Side-chain recognition between a minibinder and ribosomal protein uL14c

The target, large ribosomal subunit protein uL14c, had the sequence: MIQPQTLLNVADNSGARELMCIRIIGASNRRYAHIGDVIVAVIKKAVPNTPLERSEVIRAVIVRTCKELKRENGMIIRYDDNAAVVIDQEGNPKGTRIFGAIARELRQLNFTKIISLAPEVL

The starting design, a helical minibinder of 69 residues, was: DENDELKEILRRRLYIVENGDEKDFRKFAKTFFVADGYTEEEFDNMSLAERRAVIKPILEADLREAEEQ

The two are predicted to dock like this:
């Protein structure tokens, strides 16, 4: 479950390595974040000498979750971690590469630039 | 811990909403928040007072929830 205070891995090469969720964008209530939700997060860990710094507040898109997903074919999929990709205000990824698998549901949610950078879409 | 850090972040942002000028508020507002029922363009076209009125109750509710954990 991804909610405020949840720690997330960063699945891109933006310079951020770990985030803490502050808020889920687009909801007036306290629901959990799911694949494709945009969050506001604080950077907990970052690579040295990059534009992104620890304690900076950024937006990110959830690309993996430990929460089970039930798909149309009846299959249940669950990822090994909670992970996000750092985005700008326009929704474009700040990084140029994505690491690991990301959820195929992102295509239907119009995250095509993120999908195009991923090595694996499951 | 992460909850204490979350509360401090929310308190700091609430302070900016209540006391910050246009520059301070603009710096955090788009990154931190898009209100339900508004596009980013609509939010950008709001006056400073209107933006405060939308954001302040949201931050207060978030802080209250964090304090209850």
């Amino acid at each position: 479950m991804i909610q405020p205070q949840t720690l997330l891995n960063v699945a891109d090469n933006s310079g951020a390595r770990e985030l803490m969720c502050i808020r889920i964008i687009g909801a007036s209530n306290r629901r959990y974040a799911h694949i494709g939700d945009v969050i506001v997060a604080v950077i907990k860990k970052a690579v040295p000498n990059t534009p992104l710094e620890r304690s900076e507040v950024i937006r990110a898109v959830i690309v993996r979750t430990c929460k089970e997903l039930k798909r149309e074919n009846g299959m249940i999929i669950r990822y090994d971690d909670n992970a996000a990709v750092v985005i700008d205000q326009e929704g474009n990824p700040k990084g140029t590469r994505i690491f690991g698998a990301i959820a195929r549901e992102l295509r239907q949610l119009n995250f095509t630039k993120i999908i195009s950078l991923a090595p694996e879409v499951l | 811990d992460e909850n204490d850090e979350l509360k401090e972040i929310l308190r700091r942002r609430l302070y900016i909403v209540e006391n910050g000028d246009e520059k301070d508020f603009r710096k955090f507002a788009k990154t931190f928040f898009v209100a339900d029922g508004y596009t980013e363009e609509e939010f950008d076209n709001m006056s400073l007072a209107e933006r405060r009125a939308v954001i302040k109750p949201i931050l207060e509710a978030d802080l209250r929830e964090a304090e209850e954990q």

The site lay across the target's strands and neighboring loops. Its nonpolar part, including P4, L7, M20, I22, V40, V42 and V57, met the binder's first two helices. The target's basic R23, K44 and R59 formed salt bridges with the binder's D62, E5 and E40, respectively. All structures and binding outcomes here were computed, and none was measured. Replacements always refer to the binder.

1. The E2K candidate was predicted to bind more weakly than the starting design, which was retained. Binder E2, in the first helix, had rested against target L7 and M20. The lysine variant could not be placed reliably, so any cause was conjectural, although a positive charge may have been unwelcome near target K44.

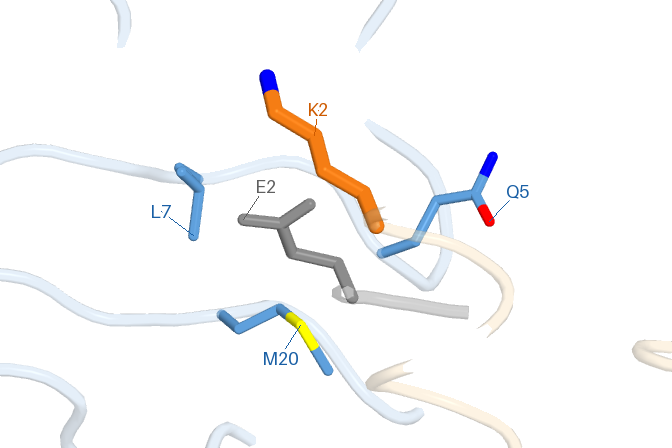
E2K is shown beside target Q5, L7 and M20, with the old side chain gray, the new one orange and target residues blue. Throughout, dashed lines are the polar contacts of just the one model drawn; some don't hold up in repeat predictions, and the text doesn't count them.

2. With T31V+I58E, modeled engagement of the target waned sharply, and the candidate was dropped. Binder T31, in the second helix, had touched target V57 and I58 and made a backbone hydrogen bond to target R59. The binder's own I58, in the fourth helix, had only grazed target R23. No dependable complex emerged, and the two losses, a hydroxyl and a nonpolar side chain, could not be weighed separately.

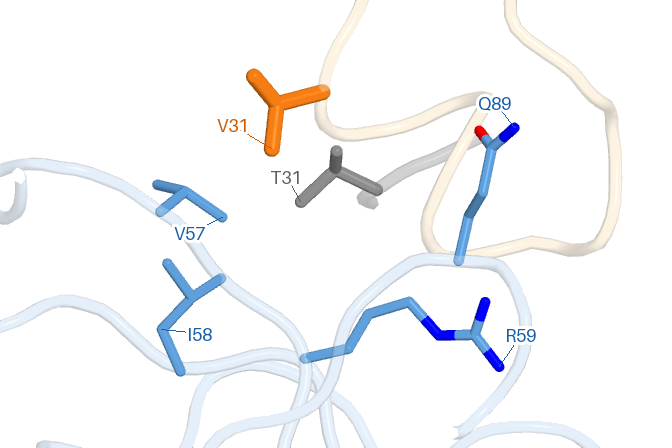
T31V is shown with target V57, I58, R59 and Q89.

3. Incorporating T31V+V34G+N45A left predicted affinity about the same, and the starting design stayed. Binder V31 kept contact with target V57 but lost target I58 and the backbone bond to R59. Loop position 34 remained marginal to target I25 and R59, and position 45, in the third helix, had no lasting contact. The salt bridge from binder E40 also disappeared. The contacts did not explain why these losses cost so little.

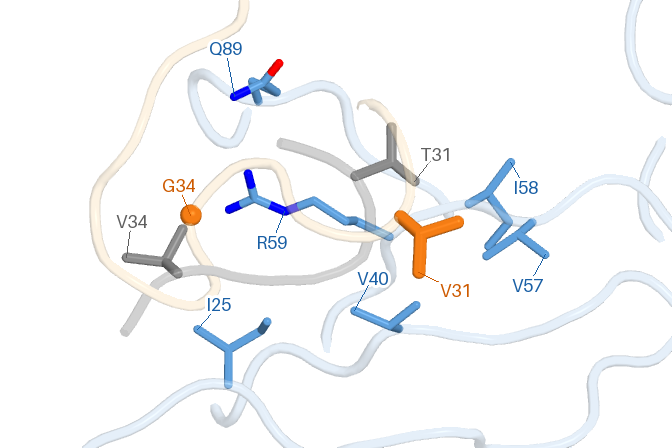
T31V and V34G are shown near target I25, V40, V57, I58, R59 and Q89.

4. In the V34G+G37E+N45A candidate, predicted recognition improved, and it became the best design so far. Binder loop residue G37 had offered the target nothing, whereas E37 formed a salt bridge with target R23. Binder F33 gained a backbone hydrogen bond to target R59, while E40 lost its bridge there. Positions 34 and 45 remained peripheral. The new charge pair was a plausible contributor, perhaps helped by a more flexible loop, but it was not tested alone.

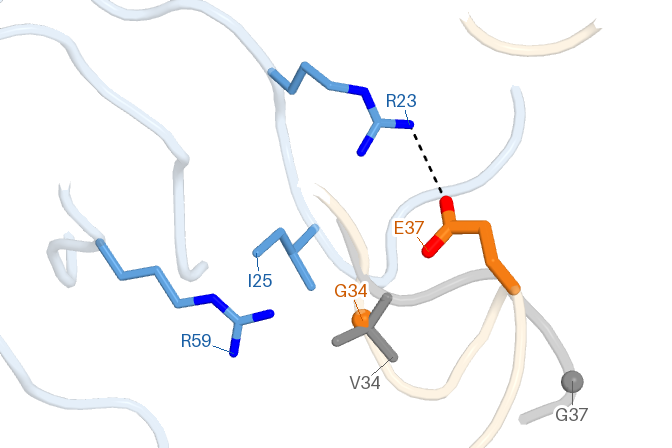
V34G and G37E are shown with target R23, I25 and R59.

5. The next model carried R13A+K30E+E37D, which appeared to leave binding essentially unaffected, and it was not adopted. Binder D37 preserved the bridge to target R23. E30 kept the backbone bond to target R59, an interaction that needs no particular side chain, and also touched target Q89. A13 gave up a faint contact with target V57. Elsewhere, binder E65 paired with target R31 and binder F32 left target I22, so gains and losses may have balanced.

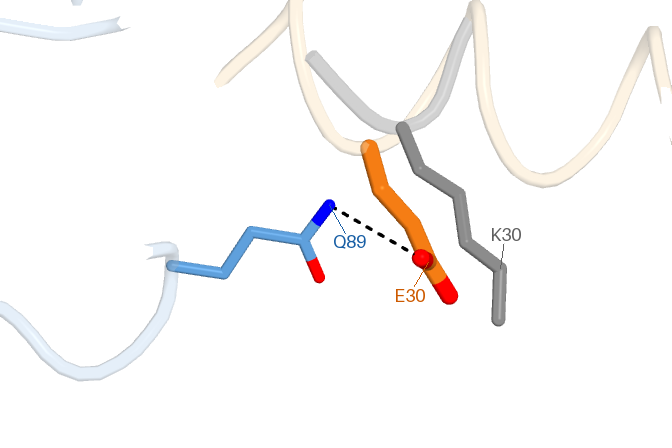
K30E is shown beside target Q89.

6. The L6I+K30H+F33D candidate was expected to bind far more weakly than the best design so far and was discarded. Binder L6 had lain against target P4 and I22, F33 had lain against target R23, and both K30 and F33 had backbone bonds to target R59. The variant had no trustworthy bound arrangement. Branching at position 6 or loss of the aromatic ring might have disturbed the fit, but neither was isolated.

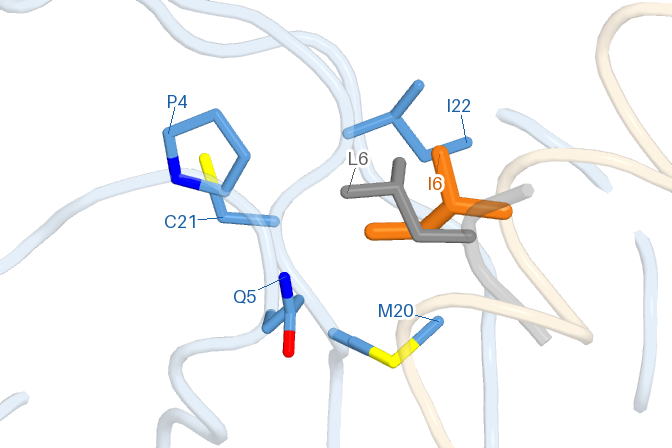
L6I is shown among target P4, Q5, M20, C21 and I22.

7. With E2S+L6N+I9V, computed engagement fell steeply, and the candidate was set aside. These binder positions lined one face of the first helix: E2 had met target L7 and M20, L6 had met P4 and I22, and I9 had met I22 and V42. The new complex was too uncertain to interpret. Smaller or more polar side chains presumably covered this nonpolar surface less well.

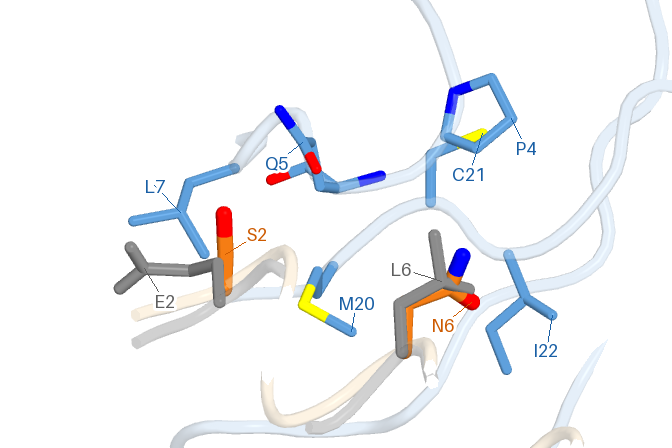
L6N and E2S, with the variant laid onto the earlier design's pose, are shown near target P4, Q5, L7, M20 and I22.

8. Introducing T31H+D62E did not appreciably alter predicted affinity, and neither replacement was kept. Binder H31 retained target V57 but lost target I58 and the backbone bond to R59, while neighboring F32 withdrew from target I22, V40 and V57. In the fourth helix, the longer E62 maintained the salt bridge to target R23 and also lay against it, possibly compensating.

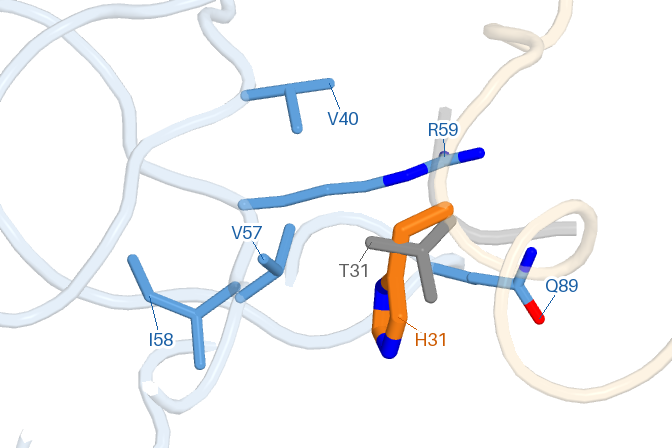
T31H is shown with target V40, V57, I58, R59 and Q89.

9. In the E2Q+D36N+E37R candidate, modeled recognition was much poorer than in the best design so far, which stood. Binder E2 had contacted target L7 and M20, D36 had hydrogen-bonded to the backbone of target G26, and E37 had paired with target R23. No reliable placement was found. Removing acids and setting an arginine opposite R23 probably worked against this basic site, although the individual effects were unresolved.

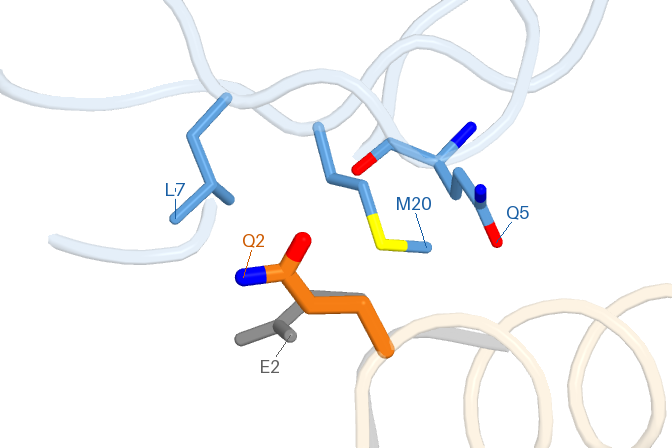
E2Q is shown beside target Q5, L7 and M20.

10. Modeled on its own, L10E appeared to impair binding severely and was rejected. Binder L10, in the first helix, had only brushed target I22, yet the glutamate variant yielded no credible complex. A carboxylate is costly to shield from water, and it may have suited neither this nonpolar neighborhood nor the binder's own core.

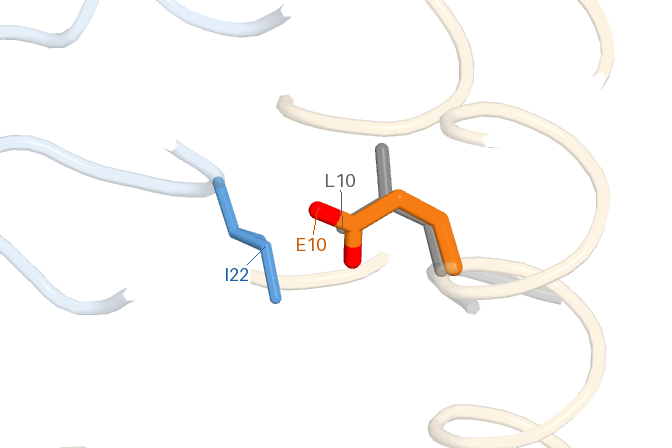
L10E is shown beside target I22.

11. The E2N+R13L candidate was predicted to bind more strongly and became the best design so far. Binder N2 kept contact with target M20 and exchanged L7 for Q5. Where R13 had scarcely reached target V57, L13 settled against it, a natural nonpolar pairing. Binder L6 also gained target Q5, and R12 hydrogen-bonded to the backbone of target S55. Some contacts lapsed, including that of binder I9 with target I22. The benefit could not be divided between the replacements.

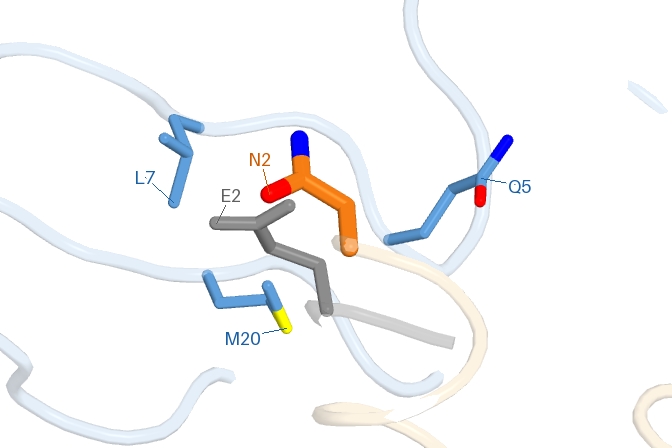
E2N is shown beside target Q5, L7 and M20.

12. With N2L+N3Q+T31I, predicted engagement waned, and the candidate was not kept. Binder L2 touched target L7 and M20 instead of Q5 and M20, Q3 stayed marginal to target Q5, and I31 reproduced the threonine's contacts. However, binder E5 left target M20, and K30 lost its backbone bond to target R59. These indirect losses may have outweighed the added nonpolar surface.

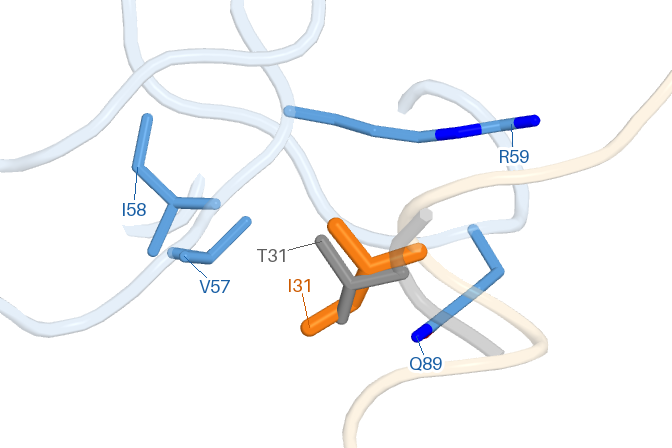
T31I is shown with target V57, I58, R59 and Q89.

13. Incorporating E5F+I9V+F33L reduced predicted affinity, so the best design so far remained. Binder F5 spread over target M20, V42, K44 and R54 but sacrificed the glutamate's salt bridge to K44, which now hydrogen-bonded to binder N2. V9 still touched target V42, and L33 kept the backbone bond to target R59. Broader contact perhaps failed to repay the lost charge pair, though the two smaller side chains could also have mattered.

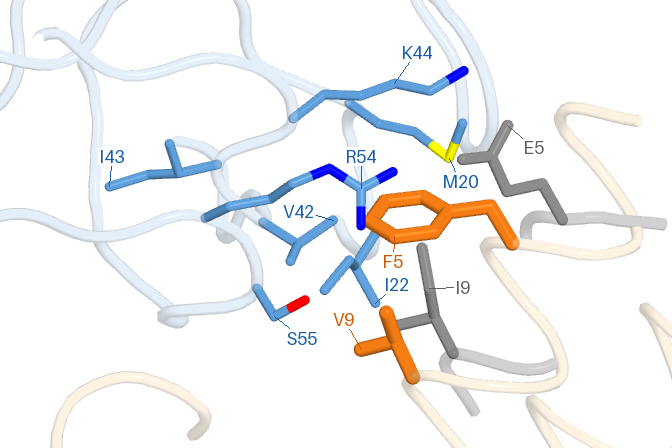
E5F and I9V are shown near target M20, I22, V42, K44 and R54.

14. In the L13V candidate, computed recognition was poorer, and leucine was retained. The shorter valine no longer held contact with target V57. Binder R12 lost its bond to target S55 and L6 left target Q5, although F32 regained target V57. This single replacement suggested that leucine's reach helped seat the first helix.

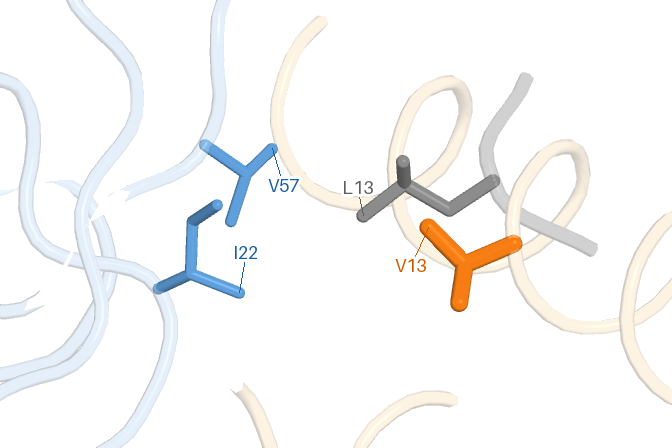
L13V is shown with target I22 and V57.

15. The model containing N2M+L13I indicated greatly impaired binding, and both replacements were abandoned. Binder M2 lay against target L7 and M20 rather than Q5 and M20. I13, like valine, failed to hold target V57, and the binder again lost its L6 contact with target Q5 and its R12 bond to target S55. Isoleucine matches leucine in size but branches nearer the backbone, so shape probably mattered, although N2M may have shared responsibility.

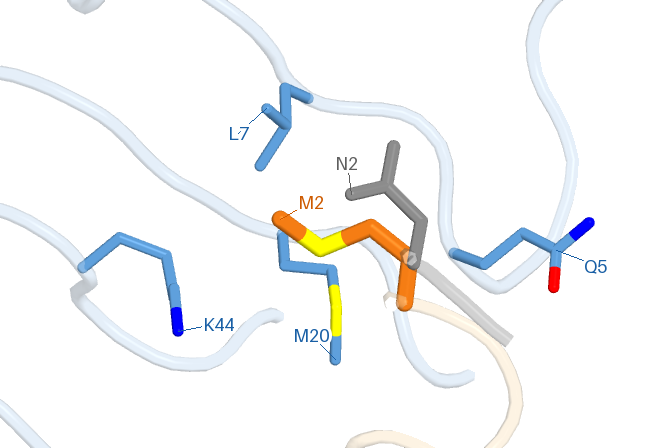
N2M is shown with target Q5, L7, M20 and K44.

16. The L10F candidate was expected to bind more strongly and became the best design so far. Binder L10 had by then no persistent target contact, whereas the larger phenyl ring reached target I22. Neighboring I9 also regained I22, while the binder's I58 lost target R23. Together with the glutamate result, this suggested that position 10 benefited from nonpolar bulk covering I22.

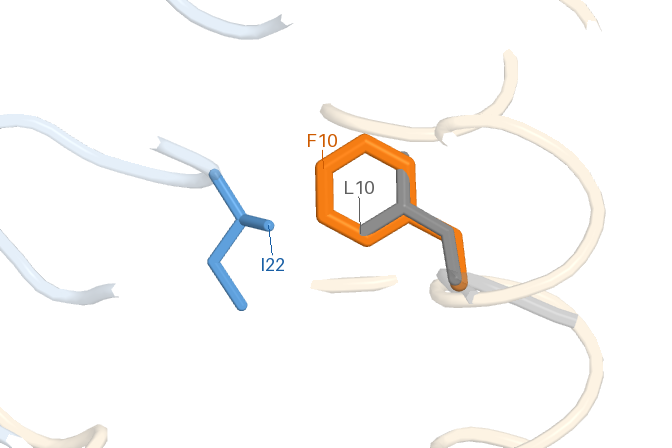
L10F is shown beside target I22.

17. With T31V alone, modeled engagement dropped sharply, and threonine stayed. In this background, binder T31 hydrogen-bonded to target Q89. Valine, similar in shape but lacking the hydroxyl, kept the contacts with target V57 and I58 and the backbone bond to R59, yet lost the Q89 bond. That loss was the likeliest cause. Candidates 3 and 8 had tolerated valine and histidine, but with other replacements and in backgrounds where this bond was not seen.

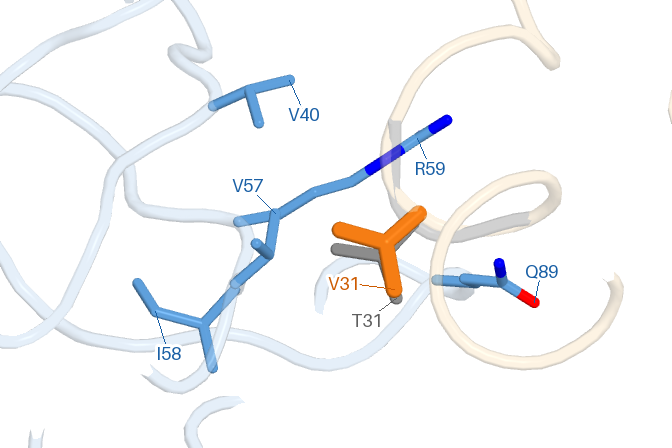
T31V is shown with target V40, V57, I58, R59 and Q89.

The best design overall was candidate 16, carrying E2N+L10F+R13L+V34G+G37E+N45A. It had a confidently modeled interface and was predicted to bind far better than the start. Its sequence was: DNNDELKEIFRRLLYIVENGDEKDFRKFAKTFFGADEYTEEEFDAMSLAERRAVIKPILEADLREAEEQ

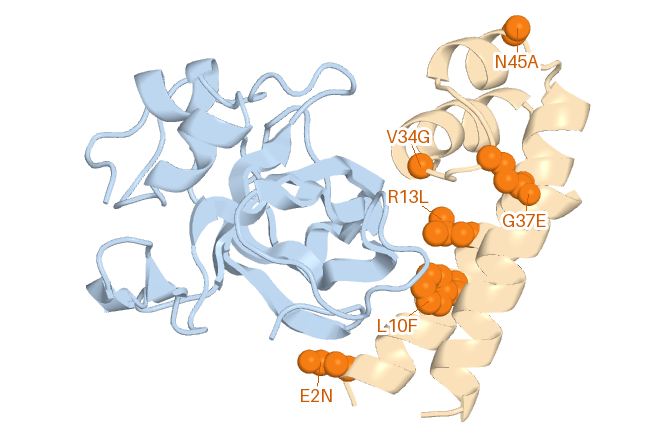
The whole final complex is shown with the target pale blue, the binder pale orange and side chains that differ from the start as orange spheres.

For this target, the predictions favored a nonpolar binder face with polar anchors around it. Binder L6, I9, F10 and F32 converged on target I22, while L13, F28 and T31 covered target V57. The clearest preferences were an aromatic ring at position 10, leucine rather than a beta-branched residue at 13, and threonine at 31, whose hydroxyl could reach target Q89. Asparagine at 2 suited the backbone of target Q5, and binder K30, T31 and F33 held target R59 through backbone hydrogen bonds.

The predictions also favored acidic binder residues opposite the target's basic ones: E5 at K44, E40 at R59 and D62 at R23. Binder E37 arrived with an improvement, but its bridge to target R23 was not evident in the final model. The changes to avoid were an acid at position 10, lysine at 2, valine at 13 and loss of the hydroxyl at 31. Less certainly, since they were tested only in combination, the predictions disfavored reshaping L6, shrinking I9 and removing acids from positions 5, 36 and 37.